Student: The target is crossover junction endodeoxyribonuclease RusA from Idiomarina.

Target sequence: MITIELPFPPSTNTYYRNVRVGNRQMTKISQRGRKFRDECYWLLKQQRVCHKLSHSLRVTITLHPPTNQRRDLDNFNKALLDVMTHAGVYEDDSQIDHLTVIRSAVAKPGRVQVIIEPMGET

Starting minibinder: GDDWEDEFLRYLRRYDPDVDEAAVRREFREAFSNTRAFRRFVRKWRKMVRKKYAERQRRKKKKKQ

Structure prediction before any mutation:
């Protein structure tokens, strides 16, 4: 079982942006997303959780937003999963076979807790 | 541990070759055990070196004219 603390993420629509390259639309990480990803990279190394896990995973995300402003619960998953993949917590977010997301108490500053466990141990 | 302190310095030096290495290493070690402090440390140095980089690129463009 791995327990991780990260800053509160940008929403998926803030973390990524759509760009037009020739006749195709492509999704790219935004400047604000890259800032968040860079910060998370070093925080994940500091927490010593970058083990390149390769098996099936159960992931639990507990959100502590910075305000009580109403937010869609699933707006933050892609940013969080991408930064953990990028830092090498696990190899690919396709390994996640069970994802739980929980809205919890406001925190100042905003943060999230992530718990990662092997799948199928229950 | 020790390897990613050096990795962080190499990351910063890509943007500012004149970064104060002693200050970075001292602050790294002071912030290491506290996640909130370490986040502030990372944000501070990343912002500082990228600002220096942008200034250096602006000077290079003026010199070409």
């Amino acid at each position: 079982m791995i327990t991780i603390e990260l800053p509160f993420p940008p929403s998926t629509n803030t973390y990524y942006r759509n760009v037009r390259v020739g006749n195709r639309q492509m999704t790219k990480i935004s400047q604000r997303g890259r800032k968040f990803r860079d910060e998370c990279y070093w925080l994940l190394k500091q927490q010593r959780v970058c083990h390149k896990l390769s098996h099936s995973l159960r992931v639990t995300i507990t959100l502590h937003p910075p305000t009580n402003q109403r937010r869609d619960l699933d707006n933050f998953n892609k940013a969080l999963l991408d930064v953990m993949t990028h830092a090498g917590v696990y190899e690919d977010d396709s390994q996640i076979d069970h994802l739980t997301v929980i809205r919890s108490a406001v925190a100042k500053p905003g943060r999230v807790q992530v718990i990662i466990e092997p799948m199928g141990e229950t | 541990g020790d390897d990613w302190e050096d990795e962080f310095l190499r990351y910063l030096r890509r943007y500012d070759p004149d970064v104060d290495e002693a200050a970075v290493r001292r602050e790294f070690r002071e912030a290491f055990s506290n996640t909130r402090a370490f986040r502030r440390f990372v944000r501070k140095w990343r912002k500082m070196v990228r600002k220096k980089y942008a200034e250096r690129q602006r000077r290079k463009k003026k010199k070409k004219q």

Tutor: All structures and outcomes here are computed predictions about the interface, untested by experiment.

Student: What does Y11F do in the binder's first helix?

Tutor: It is predicted to destabilize the complex severely. Binder Tyr11 rests against target Trp42 and hydrogen-bonds to target Asp38. Phenylalanine keeps the ring but lacks the hydroxyl, and no reliable binding arrangement emerges. That suggests the hydroxyl helps position the starting design.

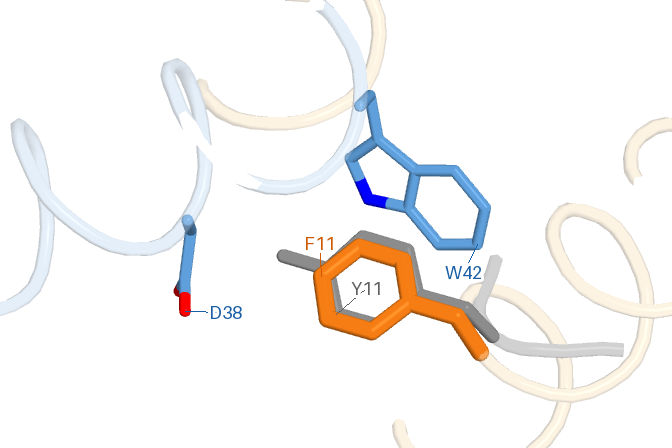
Y11F beside target Asp38 and Trp42, with the old side chain gray, the new one orange and target residues blue. Each close-up shows one of several predicted models, with close polar atoms joined by dashes; the text counts only contacts that most of the models share.

Student: And R39H, in the third helix?

Tutor: That brings a large predicted gain. Like arginine, binder His39 touches target Pro7 and Leu43, but it also lies against target Glu39 and hydrogen-bonds to it. Elsewhere, binder Thr35 gains a hydrogen bond to target Gln46, while binder Arg43 loses its salt bridge to Glu39. A polar ring seems to suit this partly greasy, partly acidic patch. This candidate becomes the working design.

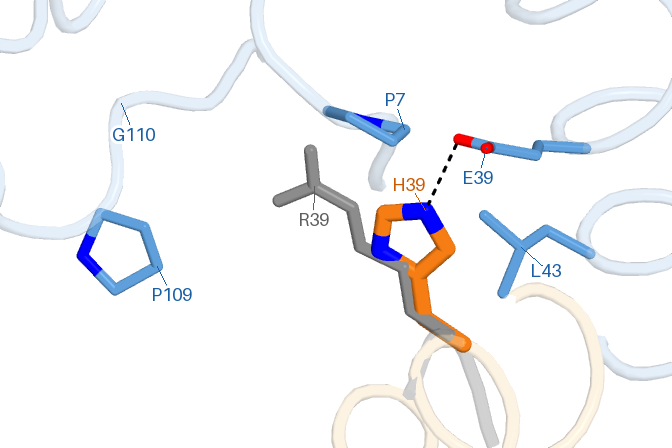
R39H with target Pro7, Glu39 and Leu43.

Student: What about R46L, further along that helix?

Tutor: It gives a predicted loss. Binder Arg46 lies along target Lys35 and Asp38, forming a salt bridge with the latter. Leucine touches target Asp38 and Glu39 but offers these acids no complementary charge, which probably explains the cost.

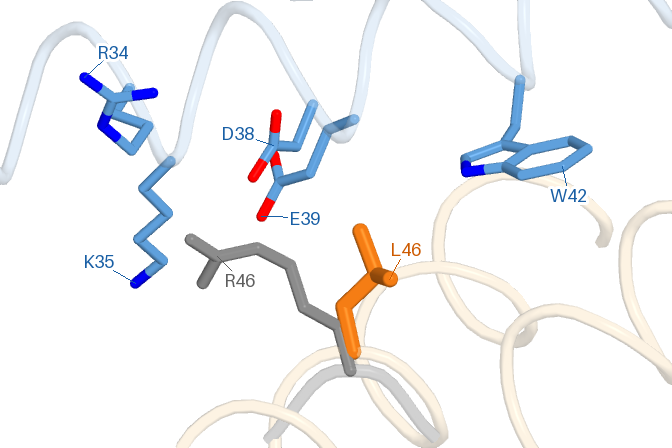
R46L near target Lys35, Asp38 and Glu39.

Student: How does E7N+F8A fare in the first helix?

Tutor: The predicted loss is large. Binder Glu7 hydrogen-bonds to target Tyr41 and, together with binder Phe8, covers target Trp42. With the shorter side chains, the binder cannot be placed with confidence. Removing the Phe8 ring plausibly uncovers the tryptophan, though the edits' effects aren't separated.

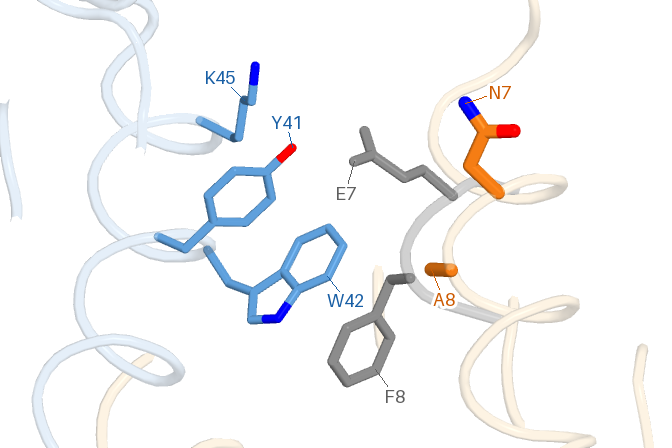
E7N+F8A overlaid on the earlier pose, with target Tyr41, Trp42 and Lys45.

Student: And E7D+F8V at the same positions?

Tutor: This too is predicted to destabilize the complex greatly, leaving its geometry uncertain. Aspartate keeps the charge and valine stays hydrophobic, so reach or shape may matter at one or both positions.

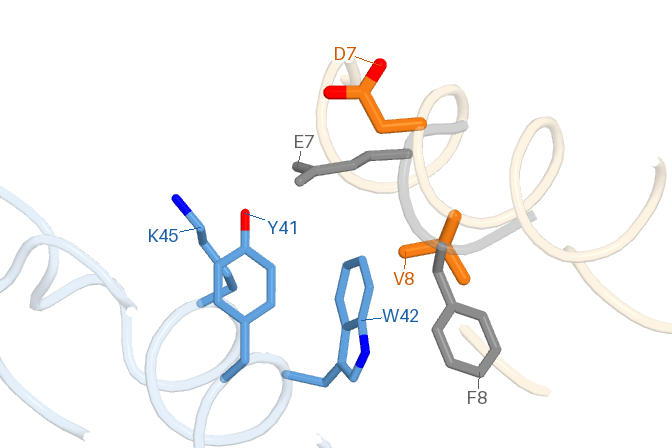
E7D+F8V overlaid on the earlier pose, with target Tyr41, Trp42 and Lys45.

Student: What happens with F38L in the third helix?

Tutor: A large predicted loss follows. Binder Phe38 sits against target Trp42 and Gln46, whereas the leucine candidate has no dependable fit. Leucine is hydrophobic too, so that property alone apparently isn't enough here.

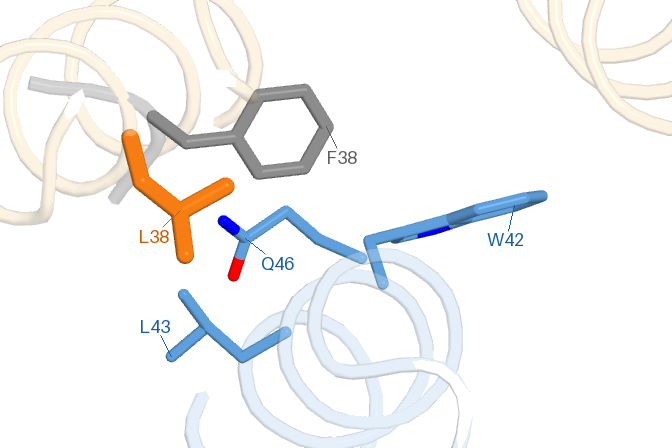
F38L overlaid on the earlier pose, with target Trp42, Leu43 and Gln46.

Student: What does H39Y do?

Tutor: Predicted stability is essentially unchanged. Tyrosine reproduces histidine's contacts with target Pro7, Glu39 and Leu43, including the hydrogen bond to Glu39. Either ring seems able to combine packing with hydrogen-bond donation. The working design keeps His39.

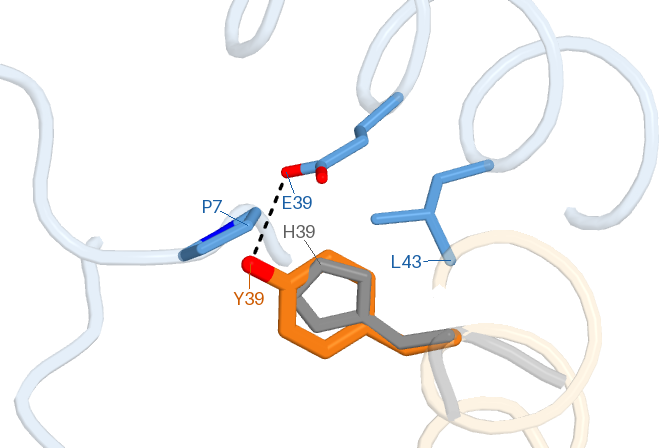
H39Y with target Pro7, Glu39 and Leu43.

Student: How about E7R+Y11N?

Tutor: The pair is predicted to destabilize the complex sharply, and no trustworthy placement remains. Arginine reverses the charge beside target Tyr41, while asparagine is probably too short to span target Asp38 and Trp42 as binder Tyr11 does. Either edit could be responsible.

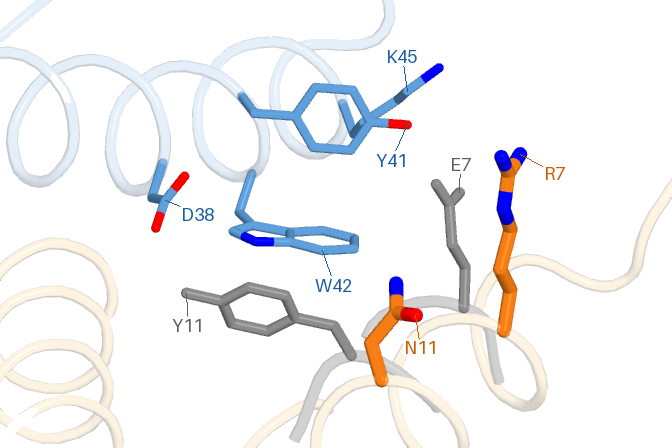
E7R+Y11N overlaid on the earlier pose, with target Asp38, Tyr41 and Trp42.

Student: And F8D alone?

Tutor: It causes a large predicted loss, with no clear binding mode. Binder Phe8 offers target Trp42 a broad nonpolar face, whereas aspartate is small, charged and costly to remove from water. This single edit points to position 8 mattering in its own right.

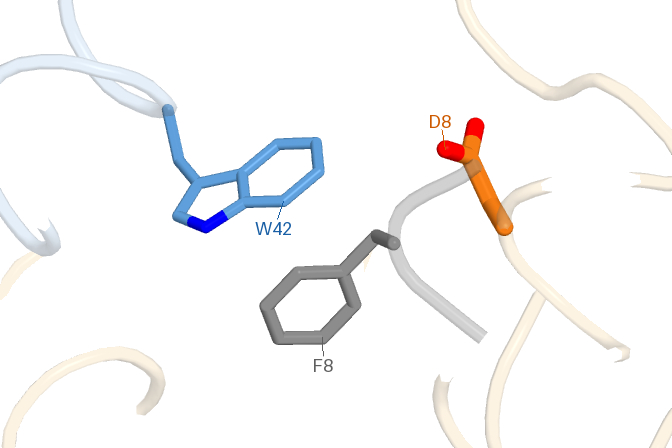
F8D overlaid on the earlier pose, with target Trp42.

Student: What comes of E7Y?

Tutor: The predicted loss is again large. Binder Glu7 fits against target Tyr41 and Trp42, accepting a hydrogen bond from Tyr41. A bulky, rigid ring may not fit there, although the modelled complex is too uncertain to show what tyrosine touches.

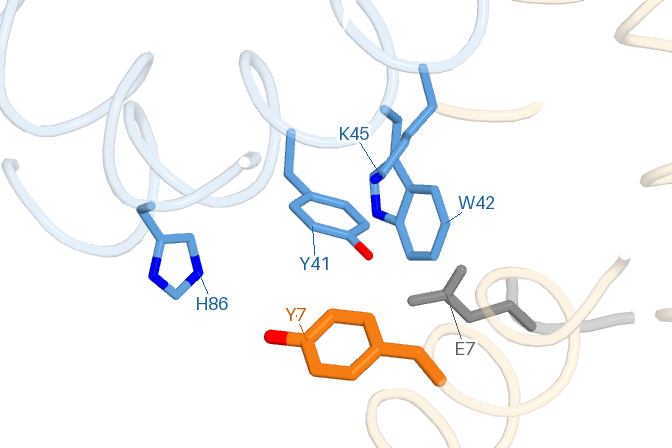
E7Y near target Tyr41, Trp42, Lys45 and His86.

Student: Back in the third helix, what about R46H?

Tutor: It is predicted to destabilize the complex strongly. Histidine still touches target Lys35 but gives up the packing and salt bridge with target Asp38. Binder His39 also stops resting against target Glu39, and new contacts elsewhere don't compensate. Shorter and mostly neutral, histidine seems a poor substitute for arginine.

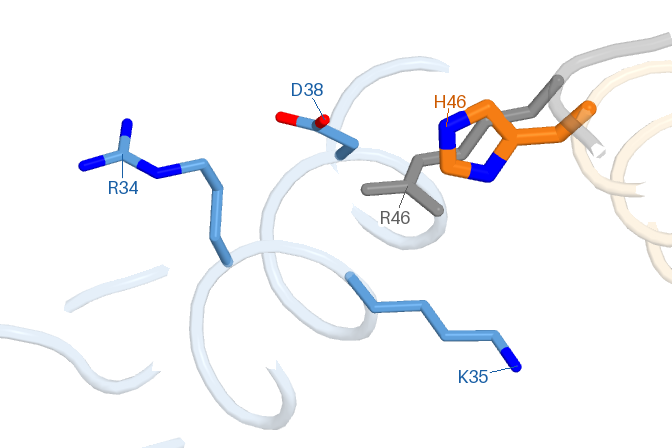
R46H with target Arg34, Lys35 and Asp38.

Student: And R36W+R46N?

Tutor: Together they give a large predicted loss. Binder Arg36, early in the third helix, touches target Pro109 and sits near the like-charged target Arg111. Tryptophan removes that repulsion, hydrogen-bonds to target Glu5 and lies against target Leu6, Pro7 and Arg111. However, binder Asn46 only grazes target Asp38 and Glu39, so the salt bridge disappears, as do the hydrogen bonds from binder Tyr11 and Thr35. The other position 46 candidates make R46N the likelier culprit, but R36W is not assessed alone.

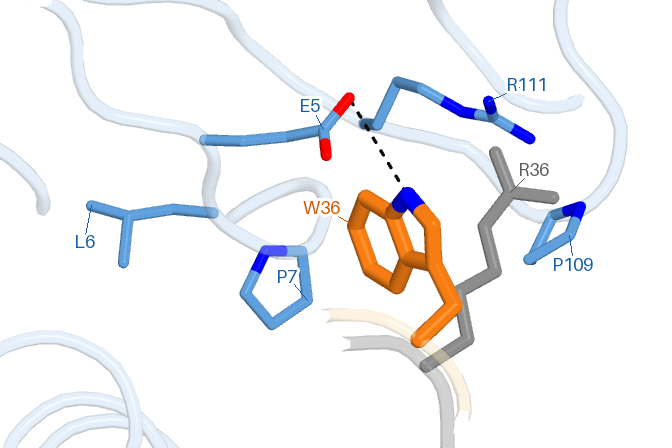
R36W among target Glu5, Leu6, Pro7, Pro109 and Arg111.

Student: What does F32I+R43S do, across the second and third helices?

Tutor: It is predicted to stabilize the complex. Binder Ile32 keeps phenylalanine's packing and backbone hydrogen bond with target Gln46. Binder Arg43 merely leans on target Glu39 in the working design, whereas serine hydrogen-bonds to it. That bond may contribute, though neither edit can take the credit alone. Both enter the working design.

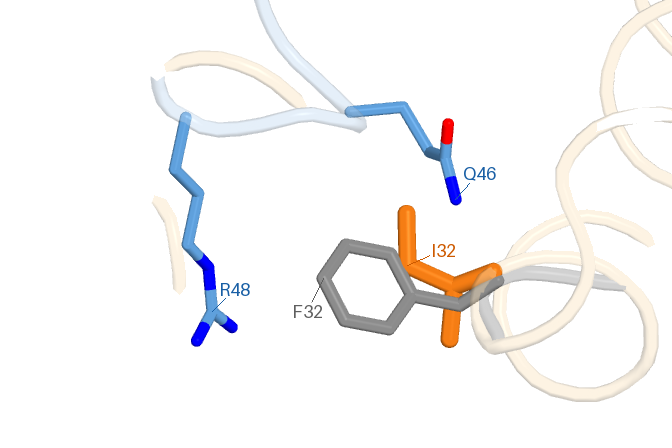
F32I beside target Gln46 and Arg48.

Student: How does E7Y+V42N turn out?

Tutor: It shows a large predicted loss and no convincing docked arrangement. Binder Val42, in the third helix, nestles against target Glu39 and Trp42, where polar asparagine may fit poorly. But E7Y is already damaging alone, so this says little about position 42.

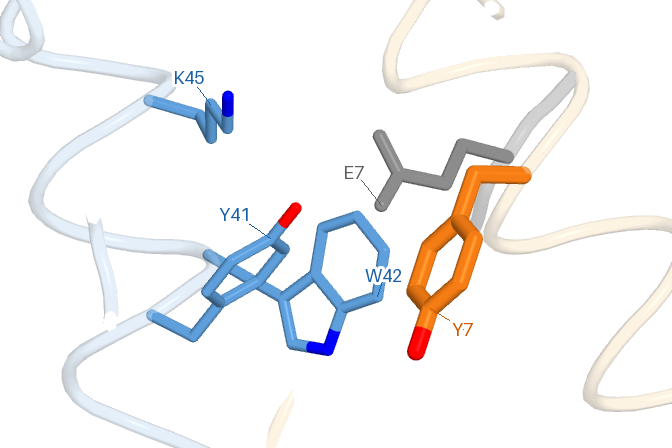
E7Y overlaid on the earlier pose, with target Tyr41, Trp42 and Lys45.

Student: And K61G, near the binder's C-terminus?

Tutor: The predicted effect is neutral. Neither lysine nor glycine makes lasting contact with the target there, which probably explains it. The working design keeps Lys61.

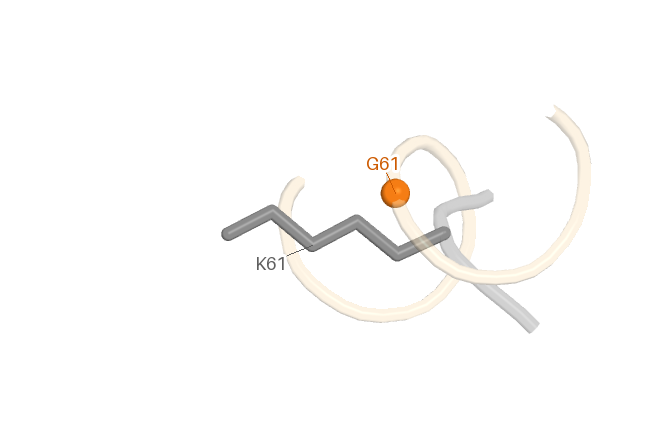
K61G, with no target residue close enough to draw.

Student: What about F8W+Y11R?

Tutor: That is predicted to destabilize the complex heavily, leaving the binder's position unresolved. Both original rings touch target Trp42. Tryptophan may crowd that space, and arginine, though able in principle to pair with target Asp38, may not reproduce tyrosine's packing.

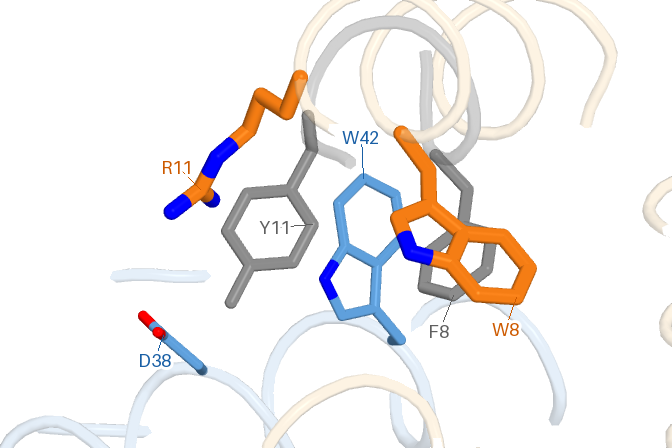
F8W+Y11R overlaid on the earlier pose, with target Asp38 and Trp42.

Student: And E7L+F38V?

Tutor: Predicted stability stays about level, so neither edit is kept. Binder Leu7 retains contact with target Trp42 but loses target Tyr41, while binder Val38 trades Trp42 for target Leu43 and still touches target Gln46. The hydrogen bonds from binder Tyr11 and Ile32 disappear. Meanwhile, binder Trp4 hydrogen-bonds to the backbone of Trp42, and binder Phe28 and Thr35 reach target Gln46 and Glu5, respectively.

This rearrangement may offset the losses, so binder Glu7, Phe38 and the Tyr11 hydrogen bond are not indispensable in every setting. The contacts don't explain why this pair is tolerated when F38L is not.

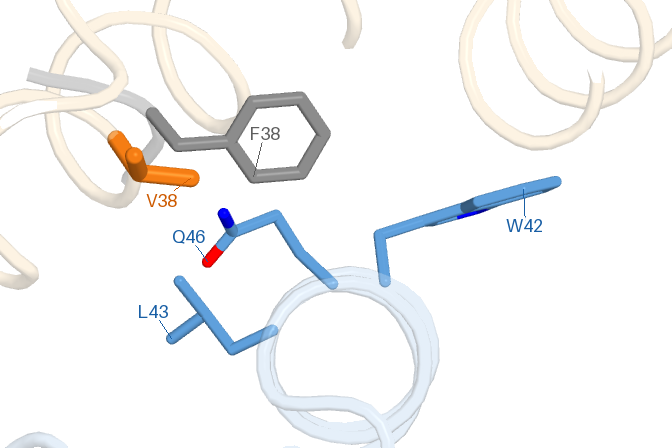
F38V with target Trp42, Leu43 and Gln46.

Student: Which design is best overall?

Tutor: The one carrying F32I+R39H+R43S, a large predicted gain over the start, with a confidently modelled interface.

Its sequence is: GDDWEDEFLRYLRRYDPDVDEAAVRREFREAISNTRAFHRFVSKWRKMVRKKYAERQRRKKKKKQ

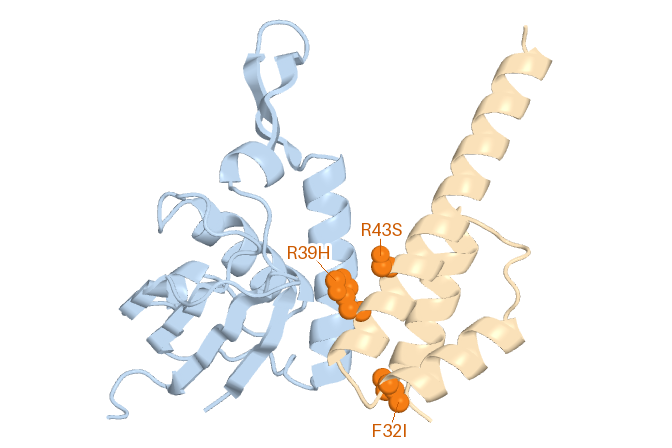
The whole final complex, with the target pale blue, the binder pale orange and side chains that differ from the start as orange spheres.

Student: So what does this target want from a binder?

Tutor: The predictions favor close packing around target Trp42, supplied by binder Glu7, Phe8, Tyr11, Phe38 and Val42. Single edits support phenylalanine at 8 and tyrosine at 11. They also support glutamate at 7 and phenylalanine at 38, although leucine and valine together can stand in for those.

Beside this core, the predictions favor polar partners for the target's acids: a long, positive arginine at binder position 46 for target Asp38, and a hydrogen-bonding ring, histidine or tyrosine, at binder position 39 for target Glu39 and the neighboring nonpolar patch. Binder Ile32 and Ser43 are favored as a pair, while binder Trp4, Ile32 and Thr35 surround target Gln46.

They argue against shrinking or charging binder Phe8, removing the Tyr11 hydroxyl, putting tyrosine at 7 or leucine alone at 38, and giving up the Arg46 salt bridge.